Biochemist: An arginine on a helix, with more arginines close by, marks this site on a bacterial DNA breaking-rejoining protein.

The target, possibly one domain of that protein, is: MTRLFLSLVAALLAANTVLADDIRTERVRFHKGASSATVEGRIRGYESVDYLLGAREGQLMNVSMATDNRSNYFNVIAPGKTNEAMFIGSISGNQFEGTLPASGDYKIRVYLMRNAARRDEAAKYRLEMIVN

The starting binder, a nanobody, is: QVQLQESGGGSVQAGGSLRLSCVASGSFIALLDVDWYRQAPGKQRELVAGIDNFGDIDYGDFVKGRFTISRDNAKNTVYLQMDSLKPEDTAVYYCAAEILTRSGILKDYWGHGTQVTVSS

This is the structural model for those sequences.
Amino acid sequence: MTRLFLSLVAALLAANTVLADDIRTERVRFHKGASSATVEGRIRGYESVDYLLGAREGQLMNVSMATDNRSNYFNVIAPGKTNEAMFIGSISGNQFEGTLPASGDYKIRVYLMRNAARRDEAAKYRLEMIVN
Amino acid sequence: QVQLQESGGGSVQAGGSLRLSCVASGSFIALLDVDWYRQAPGKQRELVAGIDNFGDIDYGDFVKGRFTISRDNAKNTVYLQMDSLKPEDTAVYYCAAEILTRSGILKDYWGHGTQVTVSS
């Protein structure tokens, strides 16, 4: 069946398809006068969420995530980038600190690693974001 | 550049064993998720096994405990131990990996495949 063949290709394309087709996008809003925000969320399988966080070049960003699934991570994608992440949680863990290279909307992309996504696992997480 | 190379294929009688290797070479930062796929003539490509950089493992349903995936990060190598081979396991076996390049880009790479032939 075309779906089974596309399922193997879609496992490879699902990393791309999740980025293109099944990505929810949520704008992060700081409370007036605040430099941080916390969000709680849930994902399952190949779902991912892009948290859009406006920031300026030279600011220091901190992002951390607590999660109930050991395969749940986030990446940080700078404005104007599609295939290049400046931070990859599945390599470096669930805590990022970095000086920002550009002004604009940063994408904090929350996802499950491929094997967990393929098993249709779920994750509940708490994401804390700080920009100074 | 970055390359994946499979080895260890060949011909074996039913019930026999083979060990496949997938070696990543070239200039890169990290080898992340590595999967083995297989494709027989006239059939769709299917997952055999996957292993991530933390050691989480997934197997295709047909494996039923006969195959074992493992990795040696010091050698940038992933292995597929195939035991109790059946004629139905005859296929070209491909290694595929997600690799972080030195330019900071995550890319999928595929090997050229290695033939496994199991005769009854």

What holds them together?

Structural biologist: None of these binders has been made or assayed, so structures and outcomes alike are predictions. Numbering runs sequentially along each chain, not by an antibody scheme. Binder D35, D56, D58 and D108 form salt bridges with the target's cluster of R114, R118 and R119. Binder F54 rests against target Y73, S90 and M113, while CDR3 leucines cover target I88.

Biochemist: Each variant edits the parent, the best binder so far. Take D to L at position 52 and E to S at position 98. In CDR2, D52 lies against target M113; in CDR3, E98 grazes target R114. Tighter, looser or the same?

Structural biologist: Much looser, by prediction. No reliable pose emerges, so contacts cannot explain it, though removing acids near a basic helix plausibly costs attraction.

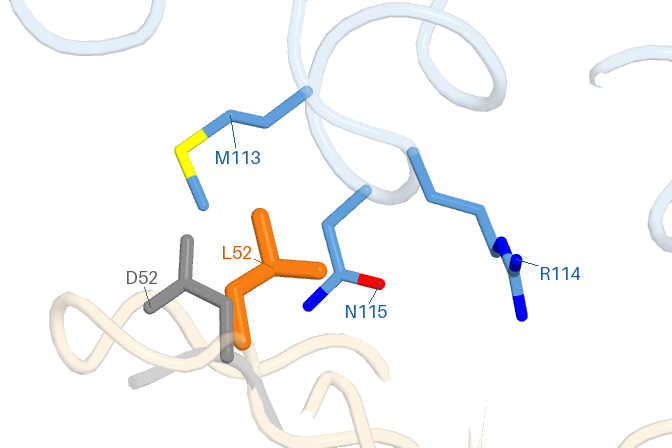
D to L at position 52, overlaid on the parent's pose, with the old side chain gray, the new orange, and target M113, R114 and N115 blue. Here and below, any dashes link polar atoms that lie close in one sampled model; a bond that most other predictions lack is treated as absent in the text.

Biochemist: Would G to S at position 50, D to W at position 58 and L to I at position 106 make it bind differently? In CDR2, G50's backbone hydrogen-bonds to target N115, and D58 bridges to target R118. CDR3's L106 touches target I88.

Structural biologist: Yes, more weakly in the model, and the pose is uncertain. Tryptophan cannot replace a salt bridge, but any of these edits could contribute.

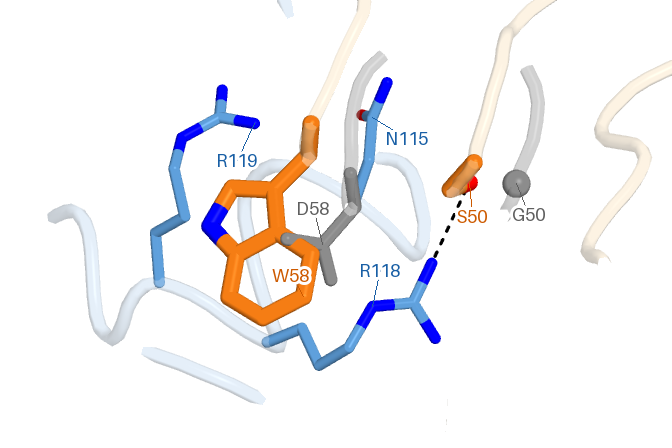
D to W at position 58 and G to S at position 50, beside target N115, R118 and R119.

Biochemist: Consider D to N at position 58, L to N at position 106 and D to P at position 108. The originals meet target R118, I88 and R114, respectively. An upgrade?

Structural biologist: No, a large predicted downgrade, with no settled pose. Both acids lose their charge, and proline may also distort CDR3.

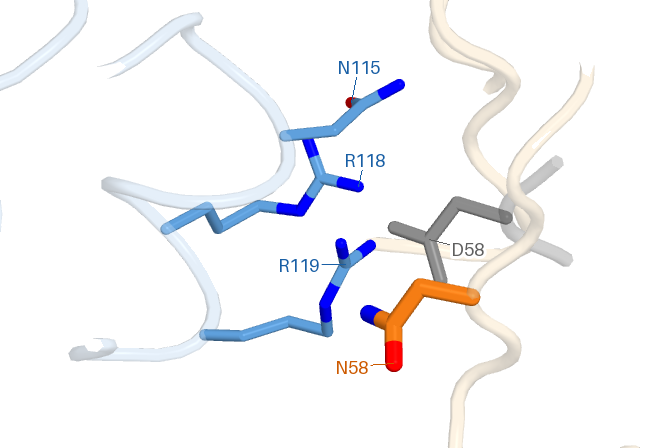
D to N at position 58, near target N115, R118 and R119.

Biochemist: How is binding affected by D to W at position 35 and L to F at position 106? CDR1's D35 pairs with target R114 and R118, and L106 covers target I88.

Structural biologist: Very negatively, the prediction says. The binder cannot be placed reliably, but a bulky neutral ring seems a poor substitute for a carboxylate shared between arginines.

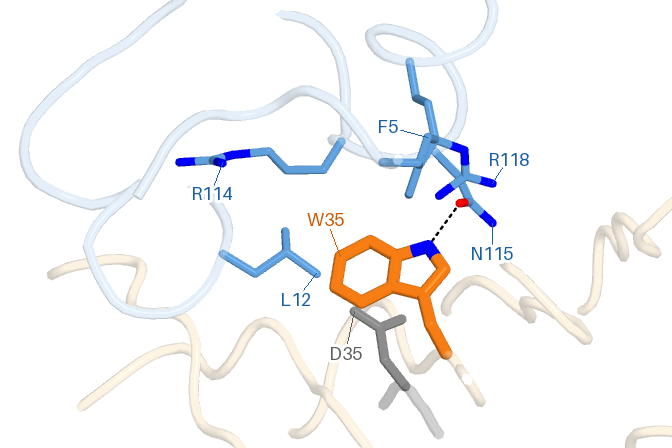
D to W at position 35, with target F5, L12, R114, N115 and R118.

Biochemist: How would D to L at position 35 and D to H at position 58 change engagement? Both aspartates reach target R118.

Structural biologist: They greatly weaken modelled engagement and leave no dependable pose. Leucine is smaller than tryptophan, so lost charge looks a likelier common cause than bulk alone.

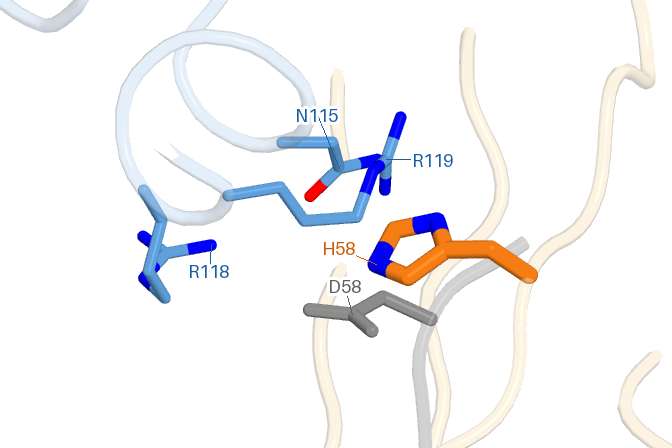
D to H at position 58, beside target N115, R118 and R119.

Biochemist: Give a verdict on I to Q at position 57, E to V at position 98 and I to N at position 105. I57 skims target N115 and R119, E98 grazes target R114, and CDR3's I105 leans on target E84.

Structural biologist: Looser, as computed. The pose is unresolved, and those modest original contacts offer no clear explanation.

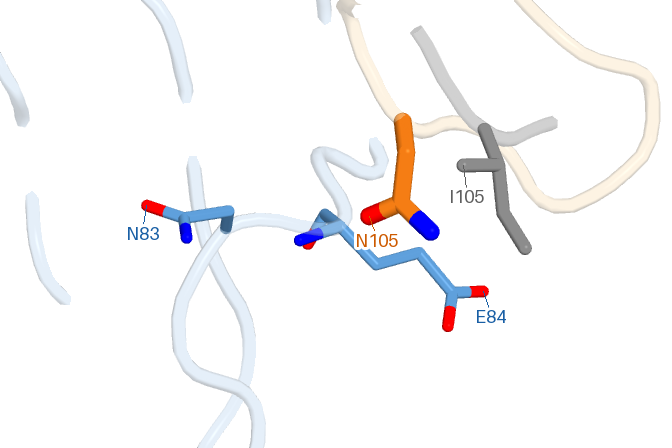
I to N at position 105, near target N83 and E84.

Biochemist: Would N to Q at position 53 and I to F at position 57 make any difference? In CDR2, N53 hydrogen-bonds to target S90's backbone, while I57 is peripheral.

Structural biologist: Essentially none is predicted, so the parent stays. Q53 keeps that bond, and F57 finds no lasting partner. The pose shifts: binder D33 gains target M113 and N115, while binder L32, G50 and D52 lose contacts. These changes may cancel.

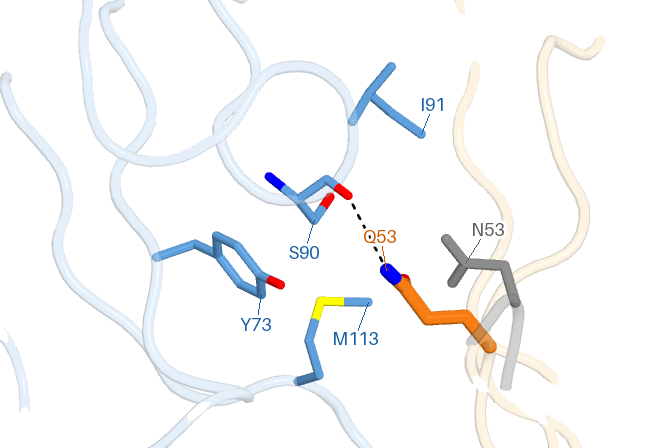
N to Q at position 53, with target Y73, S90, I91 and M113.

Biochemist: Is F to H at position 54 with D to V at position 108 an upgrade? CDR2's F54 contacts target Y73, S90 and M113, and D108 pairs with target R114.

Structural biologist: Yes, a predicted upgrade, and it becomes the parent. H54 still sits against target Y73 and M113 and adds a hydrogen bond to S90's backbone. V108 has no stable contact, so that salt bridge appears dispensable. A ring that also hydrogen-bonds may suit this patch, though the edits are not separated.

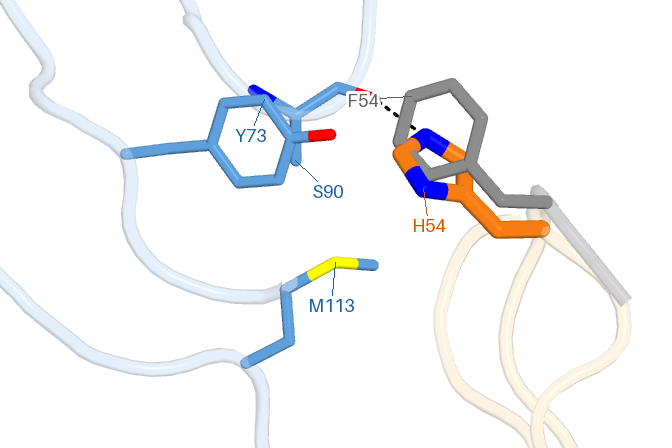
F to H at position 54, beside target Y73, S90 and M113.

Biochemist: How is binding affected by D to V at position 33 and D to G at position 52? CDR1's D33 touches target R114, and D52 touches target M113.

Structural biologist: Negatively, in the model. V33 contacts target R114 and N115, while G52 only brushes N115. Binder H54 gains a hydrogen bond to target Y73 but leaves M113. Uncovering that methionine and shedding negative charge could both hurt.

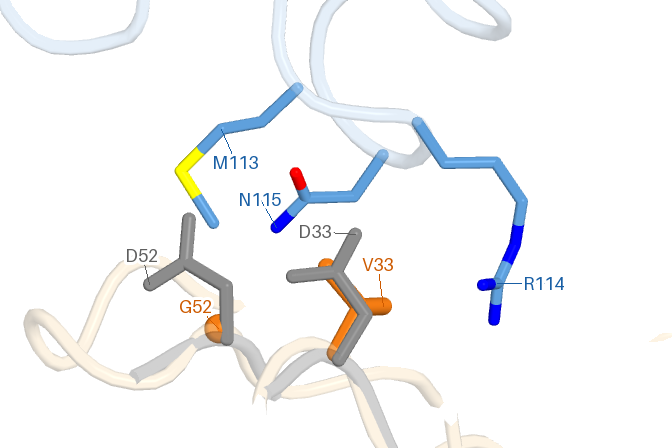
D to V at position 33 and D to G at position 52, with the parent overlaid on the new pose, near target M113, R114 and N115.

Biochemist: How would D to T at position 33, D to E at position 58 and L to F at position 106 change engagement? D33 meets target R114; D58 meets target N115, R118 and R119; L106 meets target I88.

Structural biologist: They weaken predicted engagement. T33 and F106 keep their partners, and E58 still bridges to target R118 but loses N115. Aspartate's shorter reach may fit better, although such similar contacts explain little.

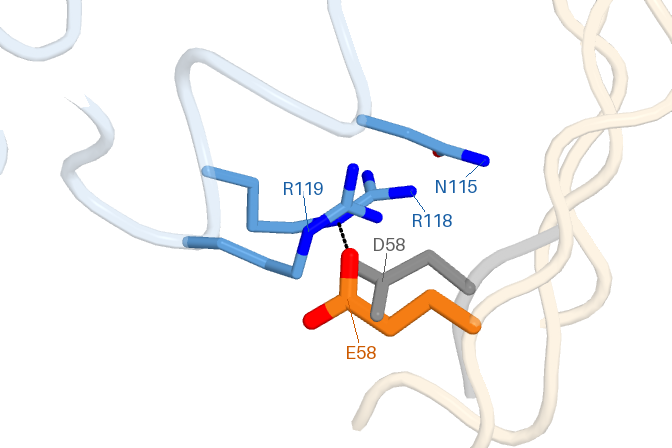
D to E at position 58, with target N115, R118 and R119.

Biochemist: Your verdict on D to E at position 33, D to F at position 52 and I to L at position 105? The originals touch target R114, M113 and E84, respectively.

Structural biologist: Far looser, by prediction, with no trustworthy pose. Phenylalanine is the most drastic change and might crowd the start of the target's helix.

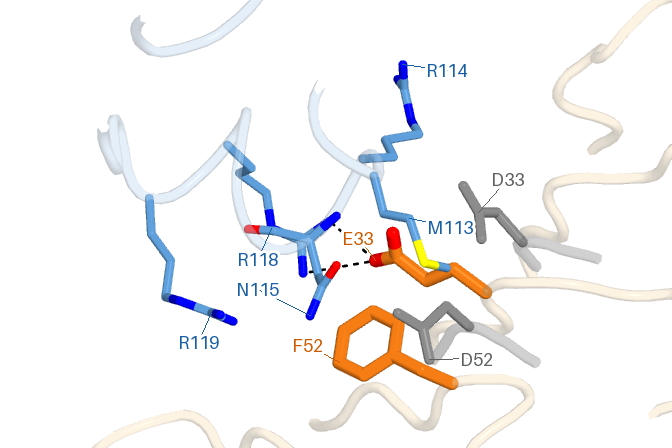
D to E at position 33 and D to F at position 52, near target M113, R114, N115, R118 and R119.

Biochemist: Would G to W at position 50 and G to E at position 104 alter binding? These glycines hydrogen-bond through their backbones to target N115 and A85, respectively.

Structural biologist: Yes, it is expected to be much weaker. No convincing pose remains, and I suspect tryptophan needs room that position 50 lacks.

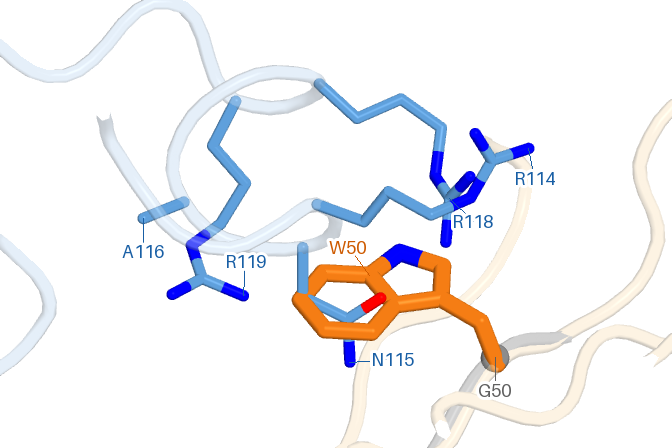
G to W at position 50, overlaid on the parent's pose, with target R114, N115, A116, R118 and R119.

Biochemist: Take N to I at position 53, S to N at position 103 and I to E at position 105. N53 bonds to target S90's backbone; S103 brushes target E84, and I105 rests on it. An upgrade?

Structural biologist: Yes, a computed upgrade, and all three edits carry forward. I53 loses the bond and only skims target S90, I91 and M113. N103 still brushes target E84, E105 lies against target N83 and E84, and binder H54 gains a hydrogen bond to target Y73. The added contacts may help, but they don't clearly explain the gain.

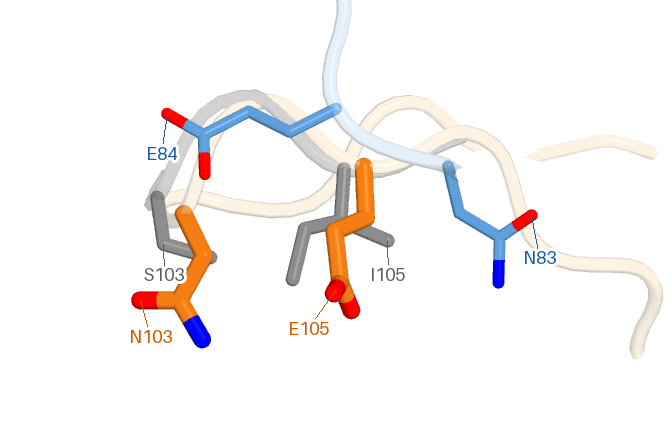
I to E at position 105 and S to N at position 103, beside target N83 and E84.

Biochemist: How is binding affected by G to V at position 50, D to R at position 58 and L to I at position 100? Their current partners include target N115, R118 and I88, respectively.

Structural biologist: Very negatively in the prediction, which cannot settle on a pose. Arginine at 58 probably repels the target's arginines, and valine may crowd position 50.

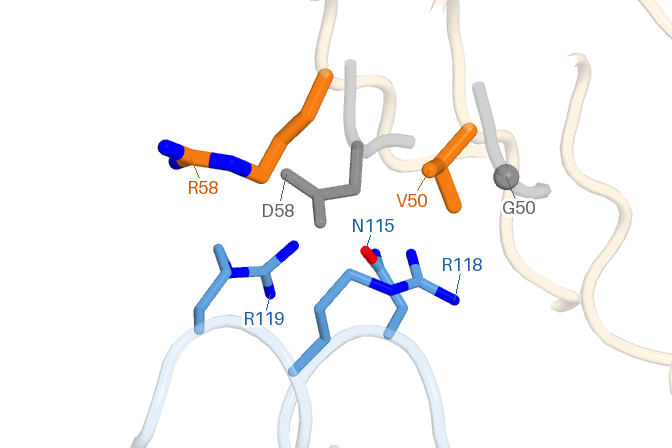
D to R at position 58 and G to V at position 50, near target N115, R118 and R119.

Biochemist: How would L to V at position 100, G to N at position 104 and L to Q at position 106 change engagement? Both leucines cover target I88, while G104 and L106 make backbone bonds to target A85 and N83, respectively.

Structural biologist: They greatly strengthen predicted engagement and are kept. V100 contacts target I88 and I91. N104 retains its backbone bond, adds a side-chain bond to target A85's backbone, and nestles against A85 and I88. Q106 trades the old contacts for a hydrogen bond to target N75. Binder D58 gains a bridge to target R119, and binder E98 and V108 reach target R114, though binder G50, D56 and D58 lose contacts with target N115. Together, the edits seem to fit CDR3 to the polar rim of a hydrophobic patch.

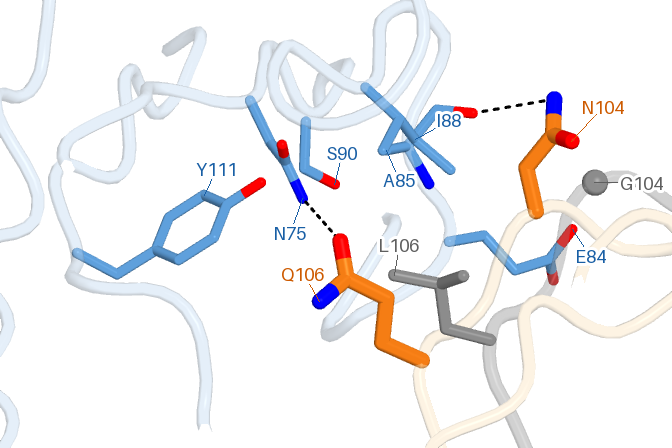
G to N at position 104 and L to Q at position 106, with target N75, E84, A85, I88, S90 and Y111.

Biochemist: Which design is best overall?

Structural biologist: That last variant, predicted to bind far better than the start, with a confidently modelled interface. It carries I53, H54, V100, N103, N104, E105, Q106 and V108: QVQLQESGGGSVQAGGSLRLSCVASGSFIALLDVDWYRQAPGKQRELVAGIDIHGDIDYGDFVKGRFTISRDNAKNTVYLQMDSLKPEDTAVYYCAAEIVTRNNEQKVYWGHGTQVTVSS

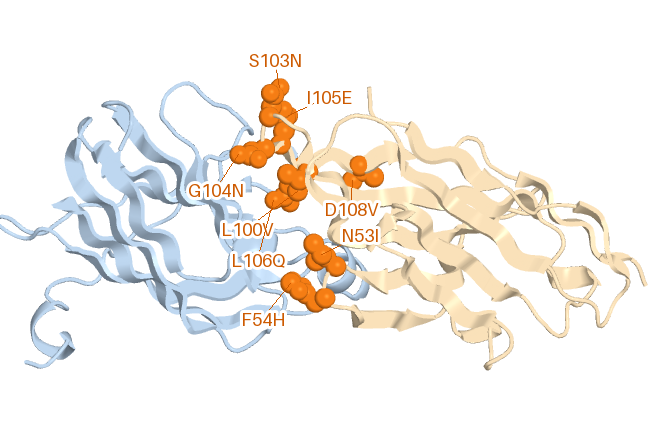
The final complex, with the target pale blue, the binder pale orange and the changed side chains as orange spheres.

Biochemist: So what does this target want from a binder?

Structural biologist: The predictions favor aspartates at binder positions 33, 35, 56 and 58, facing target R114, R118 and R119, and another at 52, beside target M113 and N115. They favor a hydrogen-bonding ring at 54 for target Y73 and S90, a compact hydrophobic side chain at 100 for target I88 and I91, and amides at 104 and 106 for target A85 and N75. Every variant combines edits, so these individual preferences are inferences. Avoid enlarging binder G50, putting bulk at 52, or removing or reversing the charge at 35 and 58.